# Substitutions in a minibinder against a pectinesterase inhibitor domain

The target was a pectinesterase inhibitor domain-containing protein from Lactuca virosa: MTSLSFTKIFFFFLITLLSSISNVYSSPPYEFVNQVCSKQDNPNLCLEVLKSDSRSEFAQNITIVTQIAVDFAVKNATKTRDYFRGVTAGPPGVMKSLSDCMDAYNNTITSLKICMSEDDCSLTSYDIHSAGDEVKRCQDIVDSNGAHGSFITSINTIIENVCWLCESLASLMCKD

The starting design was a 71-residue minibinder: MNERRFRELADILIEAYEDGNRSKFQKVLVRLAQLLARSGDPDAPPVRAAAENMDPSDMEAVIRYVKSRLQ

Computed backbone of the complex, before any changes:
């Protein structure tokens, strides 16, 4: 009787010990980020954005992952606006578009900067969507001025894709 | 005015009201006022005033307003 139970007790102890060891050793680097990005419409962009920030290495929750993506979007939208400010010559349609696009990007930056201060994932998602709409407004201006396919269009495509990633991640925050 | 964006804010506003979440209600109401103002909607000033004052009768009136407009 006791000898038959010893094997089961020993096996249970070994499982408990292995569980304790697992708790001491953190998850593999990027485990959560890799899982989240595998489900995105653009997994490669997701990985590029998130892995640019060292906080992603051991991130364990969607809120920090979303904050990382939003910080990336703010940084890149700011660089874009500053780049547009520095353009002093170019095709007439591009030059005509630049000041309105800087205004649109100011609104994008403002919406992205405030979105994570919300208590609610729905407000975060709303603000990120508003940021993307302003980039689309810049692109609508570019198109109306005959500048489609310009360097502005290429940049707008990148920033719109990053905003979409941020919005998708924010929607995951709505889970309990 | 973008009716899809209005519906999104209206749904969040109604939820905040039903939950008794005054802070969220005010934040959503400010965004609603901004949305209306961008489209030149004549409802923007009274919605903005409701966001600034946050008294219960204005909050109820805004809820009736958004529900009627979602039709």

The site was a mostly helical stretch of the target, where Leu123, Tyr126 and His129 lay among the acidic Glu118, Asp120, Asp127 and Asp133. The binder faced it with helices 1 and 2. Throughout, residues numbered above 100 are the target's, and the rest are the binder's.

All structures, and all verdicts on binding, came from computation rather than measurement. Each mutant was built from and compared with the incumbent, the best design up to that point.

## E8D, S23G and L35W

Glu8 in helix 1 rested against Tyr126. In helix 2, Leu35 grazed the same ring and Ser23 had no steady partner. When these substitutions entered the starting design, predicted binding weakened.

The mutant could not be placed reliably on the target. A shorter residue 8 or a bulkier residue 35 may have spoiled the fit around Tyr126.

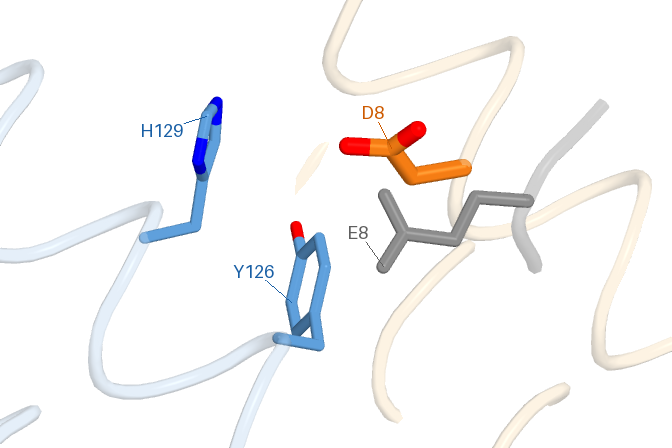
E8D beside Tyr126 and His129, with the old side chain gray, the new one orange and target residues blue. In every panel, a dashed line is a polar contact in that particular model; only those that persist from model to model count as bonds in the text.

## R5T, L9R and R31L

In helix 1, Arg5 lay against Tyr126 and His129, hydrogen-bonded to Ser130 and the Tyr126 backbone, and paired with Asp133, while Leu9 touched Tyr126. Arg31 in helix 2 formed salt bridges with Glu118 and Asp127 and leaned on Leu123 and Tyr126. Once all three were replaced, the modelled interaction weakened.

No dependable pose emerged. Leucine cannot form salt bridges, and a charge at position 9 may have suited Tyr126 poorly.

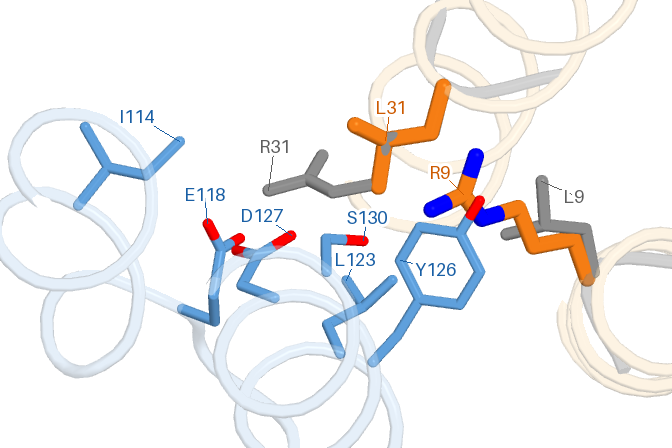
R31L and L9R overlaid on the incumbent's pose, near Glu118, Tyr126 and Asp127.

## R5L, E8M and A49E

Arg5 reached Tyr126, His129, Ser130 and Asp133, Glu8 met Tyr126, and Ala49 in helix 3 had no steady contact. For this mutant, predicted affinity improved greatly, and it became the incumbent.

Leu5 nestled against Tyr126, His129 and Ser130, and Met8 covered both rings. Asn2 gained a hydrogen bond to Asp133 and Arg4 met His129, while the Val28–Leu123 packing and Arg31–Glu118 bridge were lost. Nonpolar cover for the rings plausibly outweighed Arg5's polar bonds, though no substitution was tested alone.

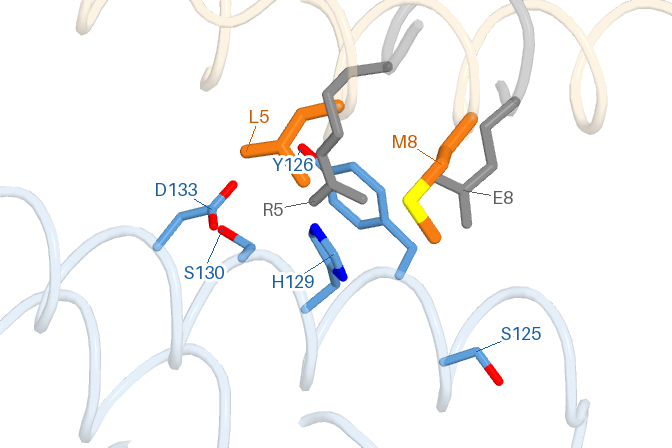
R5L and E8M beside Tyr126, His129, Ser130 and Asp133.

## K24R and L35A

Lys24 in helix 2 sat against Asp120, forming a salt bridge, and hydrogen-bonded to Ser122. Leu35 only brushed Tyr126. The takeaway for this pair: predicted binding deteriorated sharply.

Arg24 kept the bridge but lost the packing and hydrogen bond. Ala35 still brushed Tyr126, and Met8 reached Ser125. Lysine's compact tip may fit here better than arginine's broad one.

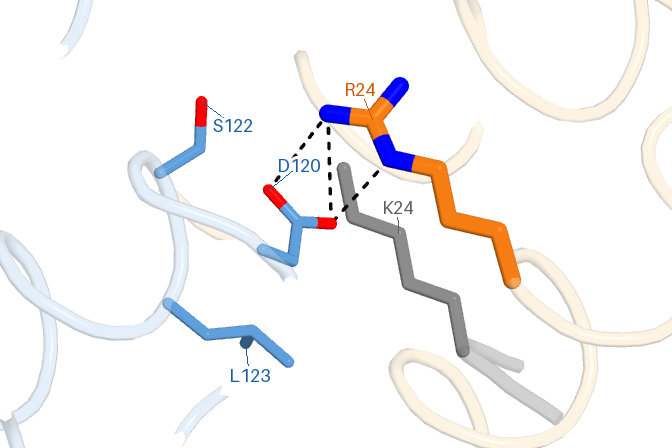
K24R beside Asp120, Ser122 and Leu123.

## V28G and V30I

Both valines sat in helix 2, where Val28 skimmed Leu123 and Val30 had no steady target contact. When these substitutions were introduced, computed binding improved, and both were carried forward.

Neither new residue gained a contact, but Arg31 settled against Glu118, restoring that bridge, and Met8 touched Ser125. Removing the side chain at 28 perhaps let the helix sit more snugly.

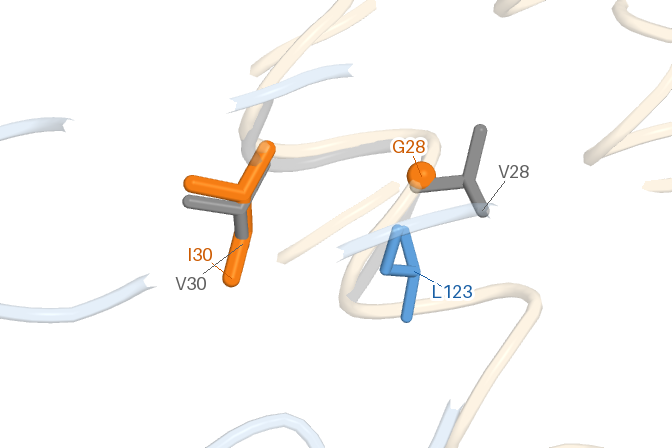
V28G and V30I shown with Leu123.

## R4S and R31H

Arg4 in helix 1 rested on His129, while Arg31 bridged Glu118 and Asp127 across Leu123 and Tyr126. Once both were replaced, the predicted interaction weakened.

Ser4 hydrogen-bonded to His129. His31 kept Tyr126, lost Leu123 and held both acids through hydrogen bonds. Lys27 in helix 2 switched its salt bridge from Glu118 to Asp119. A mostly neutral histidine probably matched the acids less well than arginine.

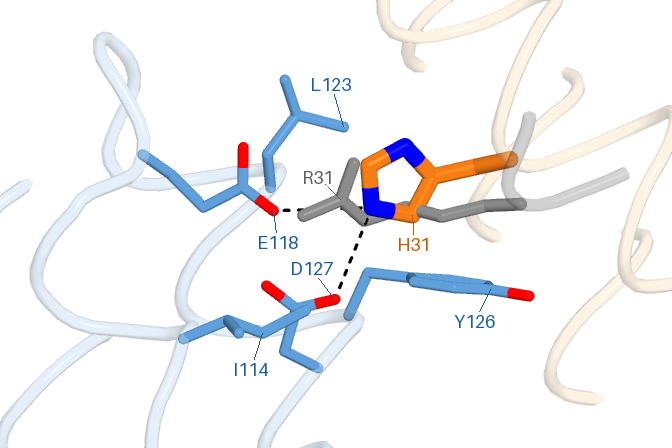
R31H among Glu118, Leu123, Tyr126 and Asp127.

## I12M and R31K

Ile12 in helix 1 lay against Ser122 and Leu123, and Arg31 spanned Glu118 and Asp127. For this mutant, computed affinity declined steeply.

Met12 kept the same partners and Lys31 kept both bridges, though it no longer packed against Glu118. Lys24 lost its bond to Ser122, and Lys27 again turned from Glu118 to Asp119. Charge alone may be insufficient at position 31, although Met12 could also have disturbed the fit.

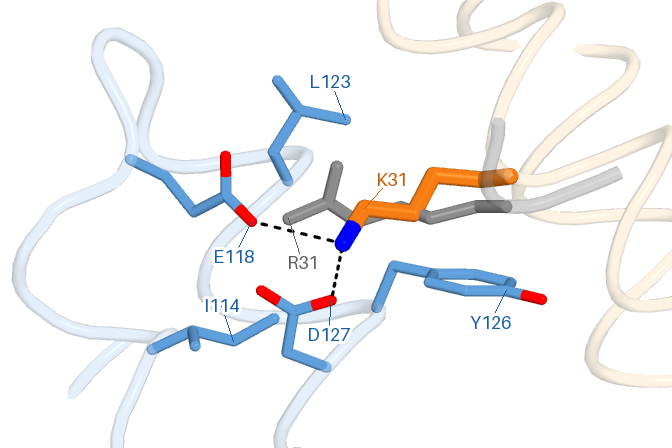
R31K among Glu118, Leu123, Tyr126 and Asp127.

## M8A, L9V and R31W

All three original residues touched Tyr126, with Met8 also covering Ser125 and His129, and Arg31 holding its two acids. The takeaway here: modelled binding deteriorated badly.

The binder's placement became uncertain. Smaller side chains likely uncovered Tyr126, and tryptophan offered the acids no charge.

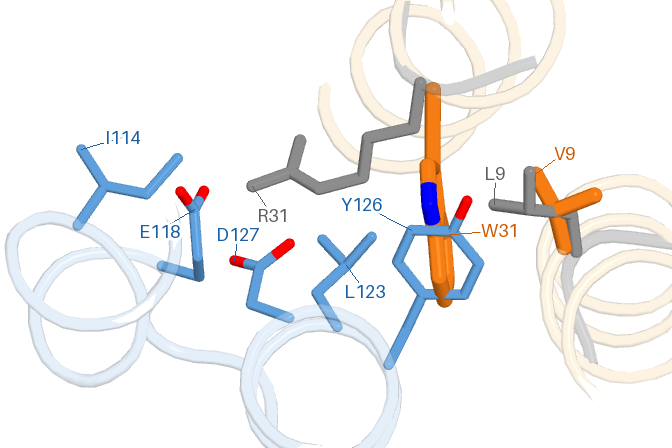
R31W and L9V overlaid on the incumbent's pose, near Glu118, Tyr126 and Asp127.

## L5K, K27N and R31Y

Leu5 contacted Tyr126, His129 and Ser130. Lys27 and Arg31 both paired with Glu118 and leaned on Leu123. When these substitutions entered the incumbent, predicted binding weakened greatly.

There was no trustworthy pose to inspect, but removing both positive partners of Glu118 was a plausible cause.

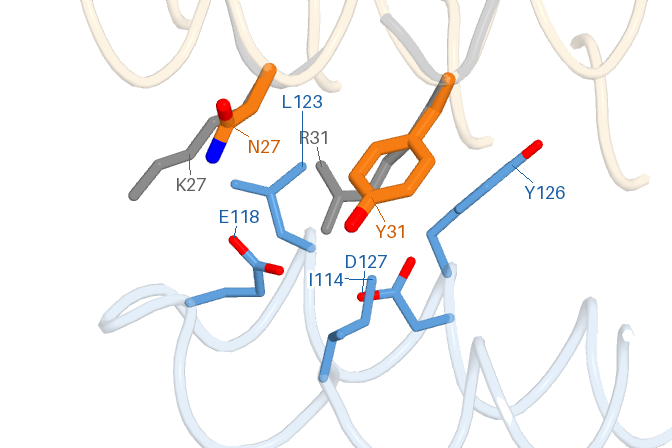
R31Y and K27N overlaid on the incumbent's pose, near Glu118, Leu123 and Asp127.

## K27N and R31M

Lys27 and Arg31, which shared Glu118 and Leu123, were changed this time with helix 1 intact. Once they were replaced, the computed interaction weakened severely.

Again the pose was unresolved. Methionine can mimic arginine's nonpolar stem, so the loss suggested that one or both charged tips mattered.

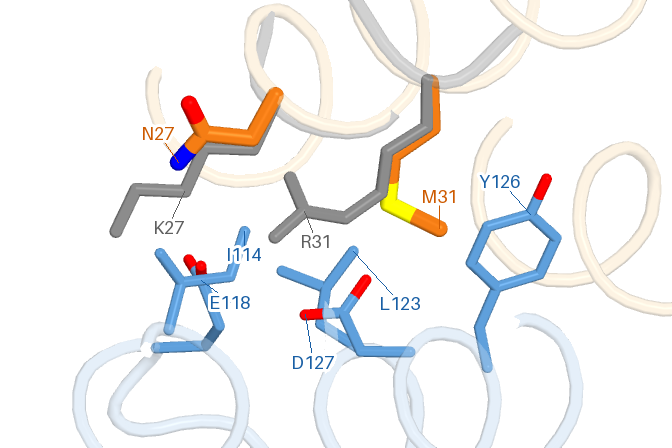
R31M and K27N overlaid on the incumbent's pose, near Glu118, Leu123 and Asp127.

## L5V, R31V and R38Q

Leu5 and Arg31 both lay against Tyr126. Arg38, farther along helix 2, touched Asn107, hydrogen-bonded to Ser130 and paired with Glu134. For this mutant, predicted affinity fell sharply.

No clear binding geometry was found. Losing two arginines probably left Asp127 and Glu134 without partners.

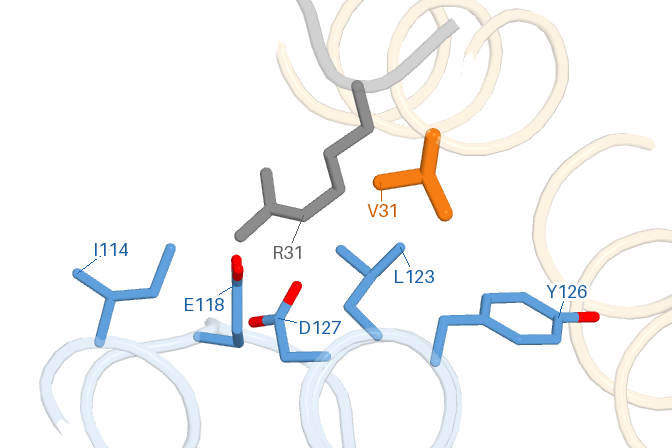
R31V among Glu118, Leu123, Tyr126 and Asp127.

## E18R, D43E and P45E

Glu18 in helix 1, like Asp43 and Pro45 in helix 3, made no lasting contact with the target. The takeaway for this trio: predicted binding improved, making it the incumbent.

The new residues made no steady contact either, so the interface did not explain the gain.

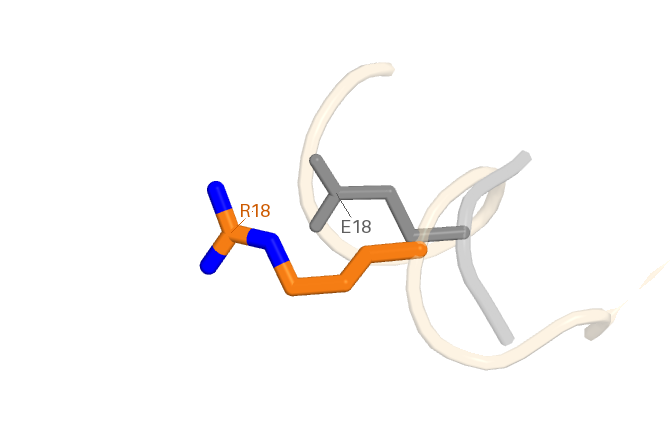
E18R, with no target residue near enough to draw.

## L5Y, R31N and R38Y

Leu5 sat against Tyr126, His129 and Ser130, Arg31 bridged Glu118 and Asp127, and Arg38 paired with Glu134. When the three substitutions were introduced, modelled binding weakened greatly.

The mutant found no convincing pose. Lost salt bridges were a likely cause, and tyrosine may have crowded position 5.

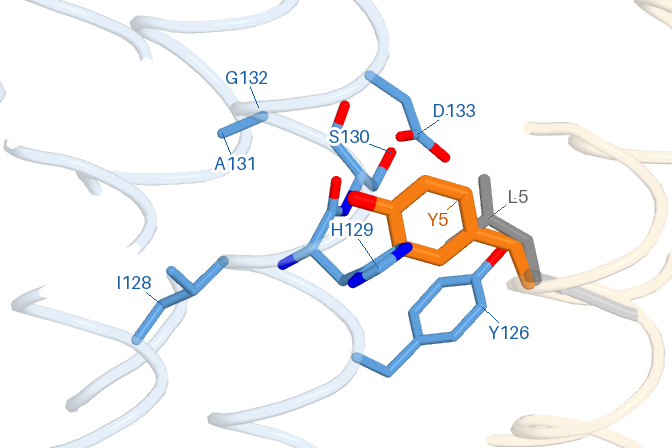
L5Y overlaid on the incumbent's pose, near Tyr126, His129, Ser130 and Asp133.

## R4E and K24H

Arg4 rested on His129, and Lys24 held Asp120 and Ser122. Once these two were changed, the predicted interaction became far weaker.

New contacts could not be assigned reliably. Both substitutions made the binder more negative, which presumably suited this acidic site poorly.

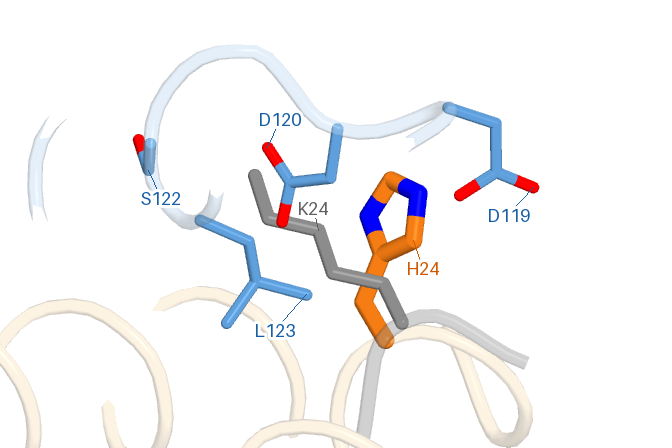
K24H beside Asp119, Asp120, Ser122 and Leu123.

## M8F and K27L

Met8 covered Ser125, Tyr126 and His129, while Lys27 paired with Glu118 and touched Leu123. For this mutant, computed affinity declined steeply.

Phe8 retained those partners, and Leu27 kept Leu123 without the salt bridge. Arg31 stopped packing against Glu118 and Leu123, and Arg4 left His129 to pair with Asp133. The missing charge, the rigid ring or both may have unsettled the interface.

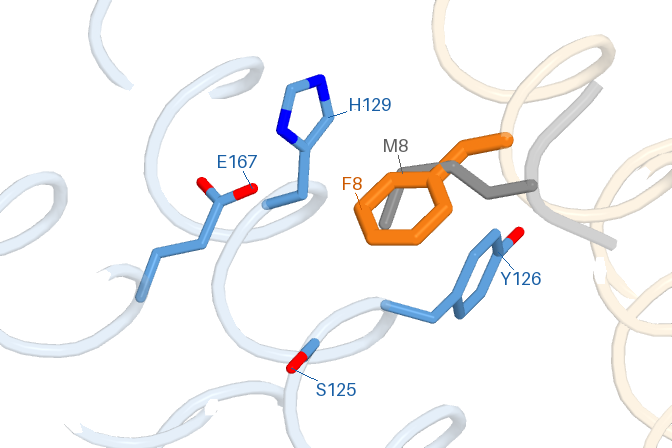
M8F beside Ser125, Tyr126, His129 and Glu167.

## What this target wants from a binder

The best design carried R5L, E8M, E18R, V28G, V30I, D43E, P45E and A49E, and was predicted to bind far better than the start: MNERLFRMLADILIEAYRDGNRSKFQKGLIRLAQLLARSGDPEAEPVREAAENMDPSDMEAVIRYVKSRLQ

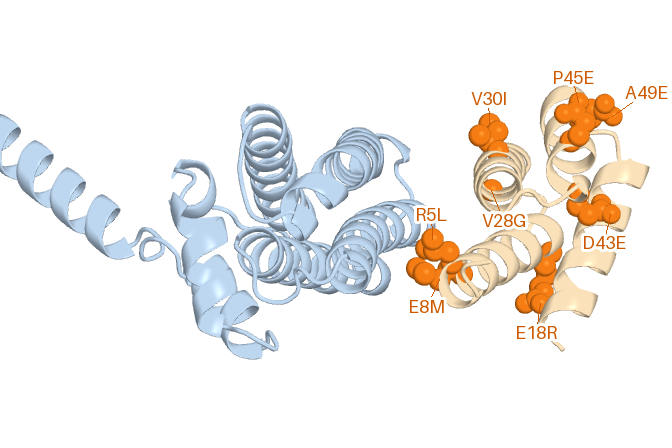
The final complex, with the target pale blue, the binder pale orange and side chains that differ from the start as orange spheres.

On helix 1, the predictions favored nonpolar side chains: Leu5, Met8 and Leu9 around the target's Tyr126, and Ile12 against Ser122 and Leu123. Asn2 and Arg4 edged this patch at Asp133 and His129.

On helix 2, they favored long, positive side chains: Lys24 for Asp120, Lys27 for Glu118, Arg31 for Glu118 and Asp127, and Arg38 for Glu134. Glycine at 28, paired with isoleucine at 30, was also preferred.

Because substitutions always came in groups, individual roles remain inferences. Still, the predictions argued against removing these positive charges, and even against exchanging lysine and arginine at positions 24 and 31. Every mutant that replaced Arg31 was predicted to bind less well.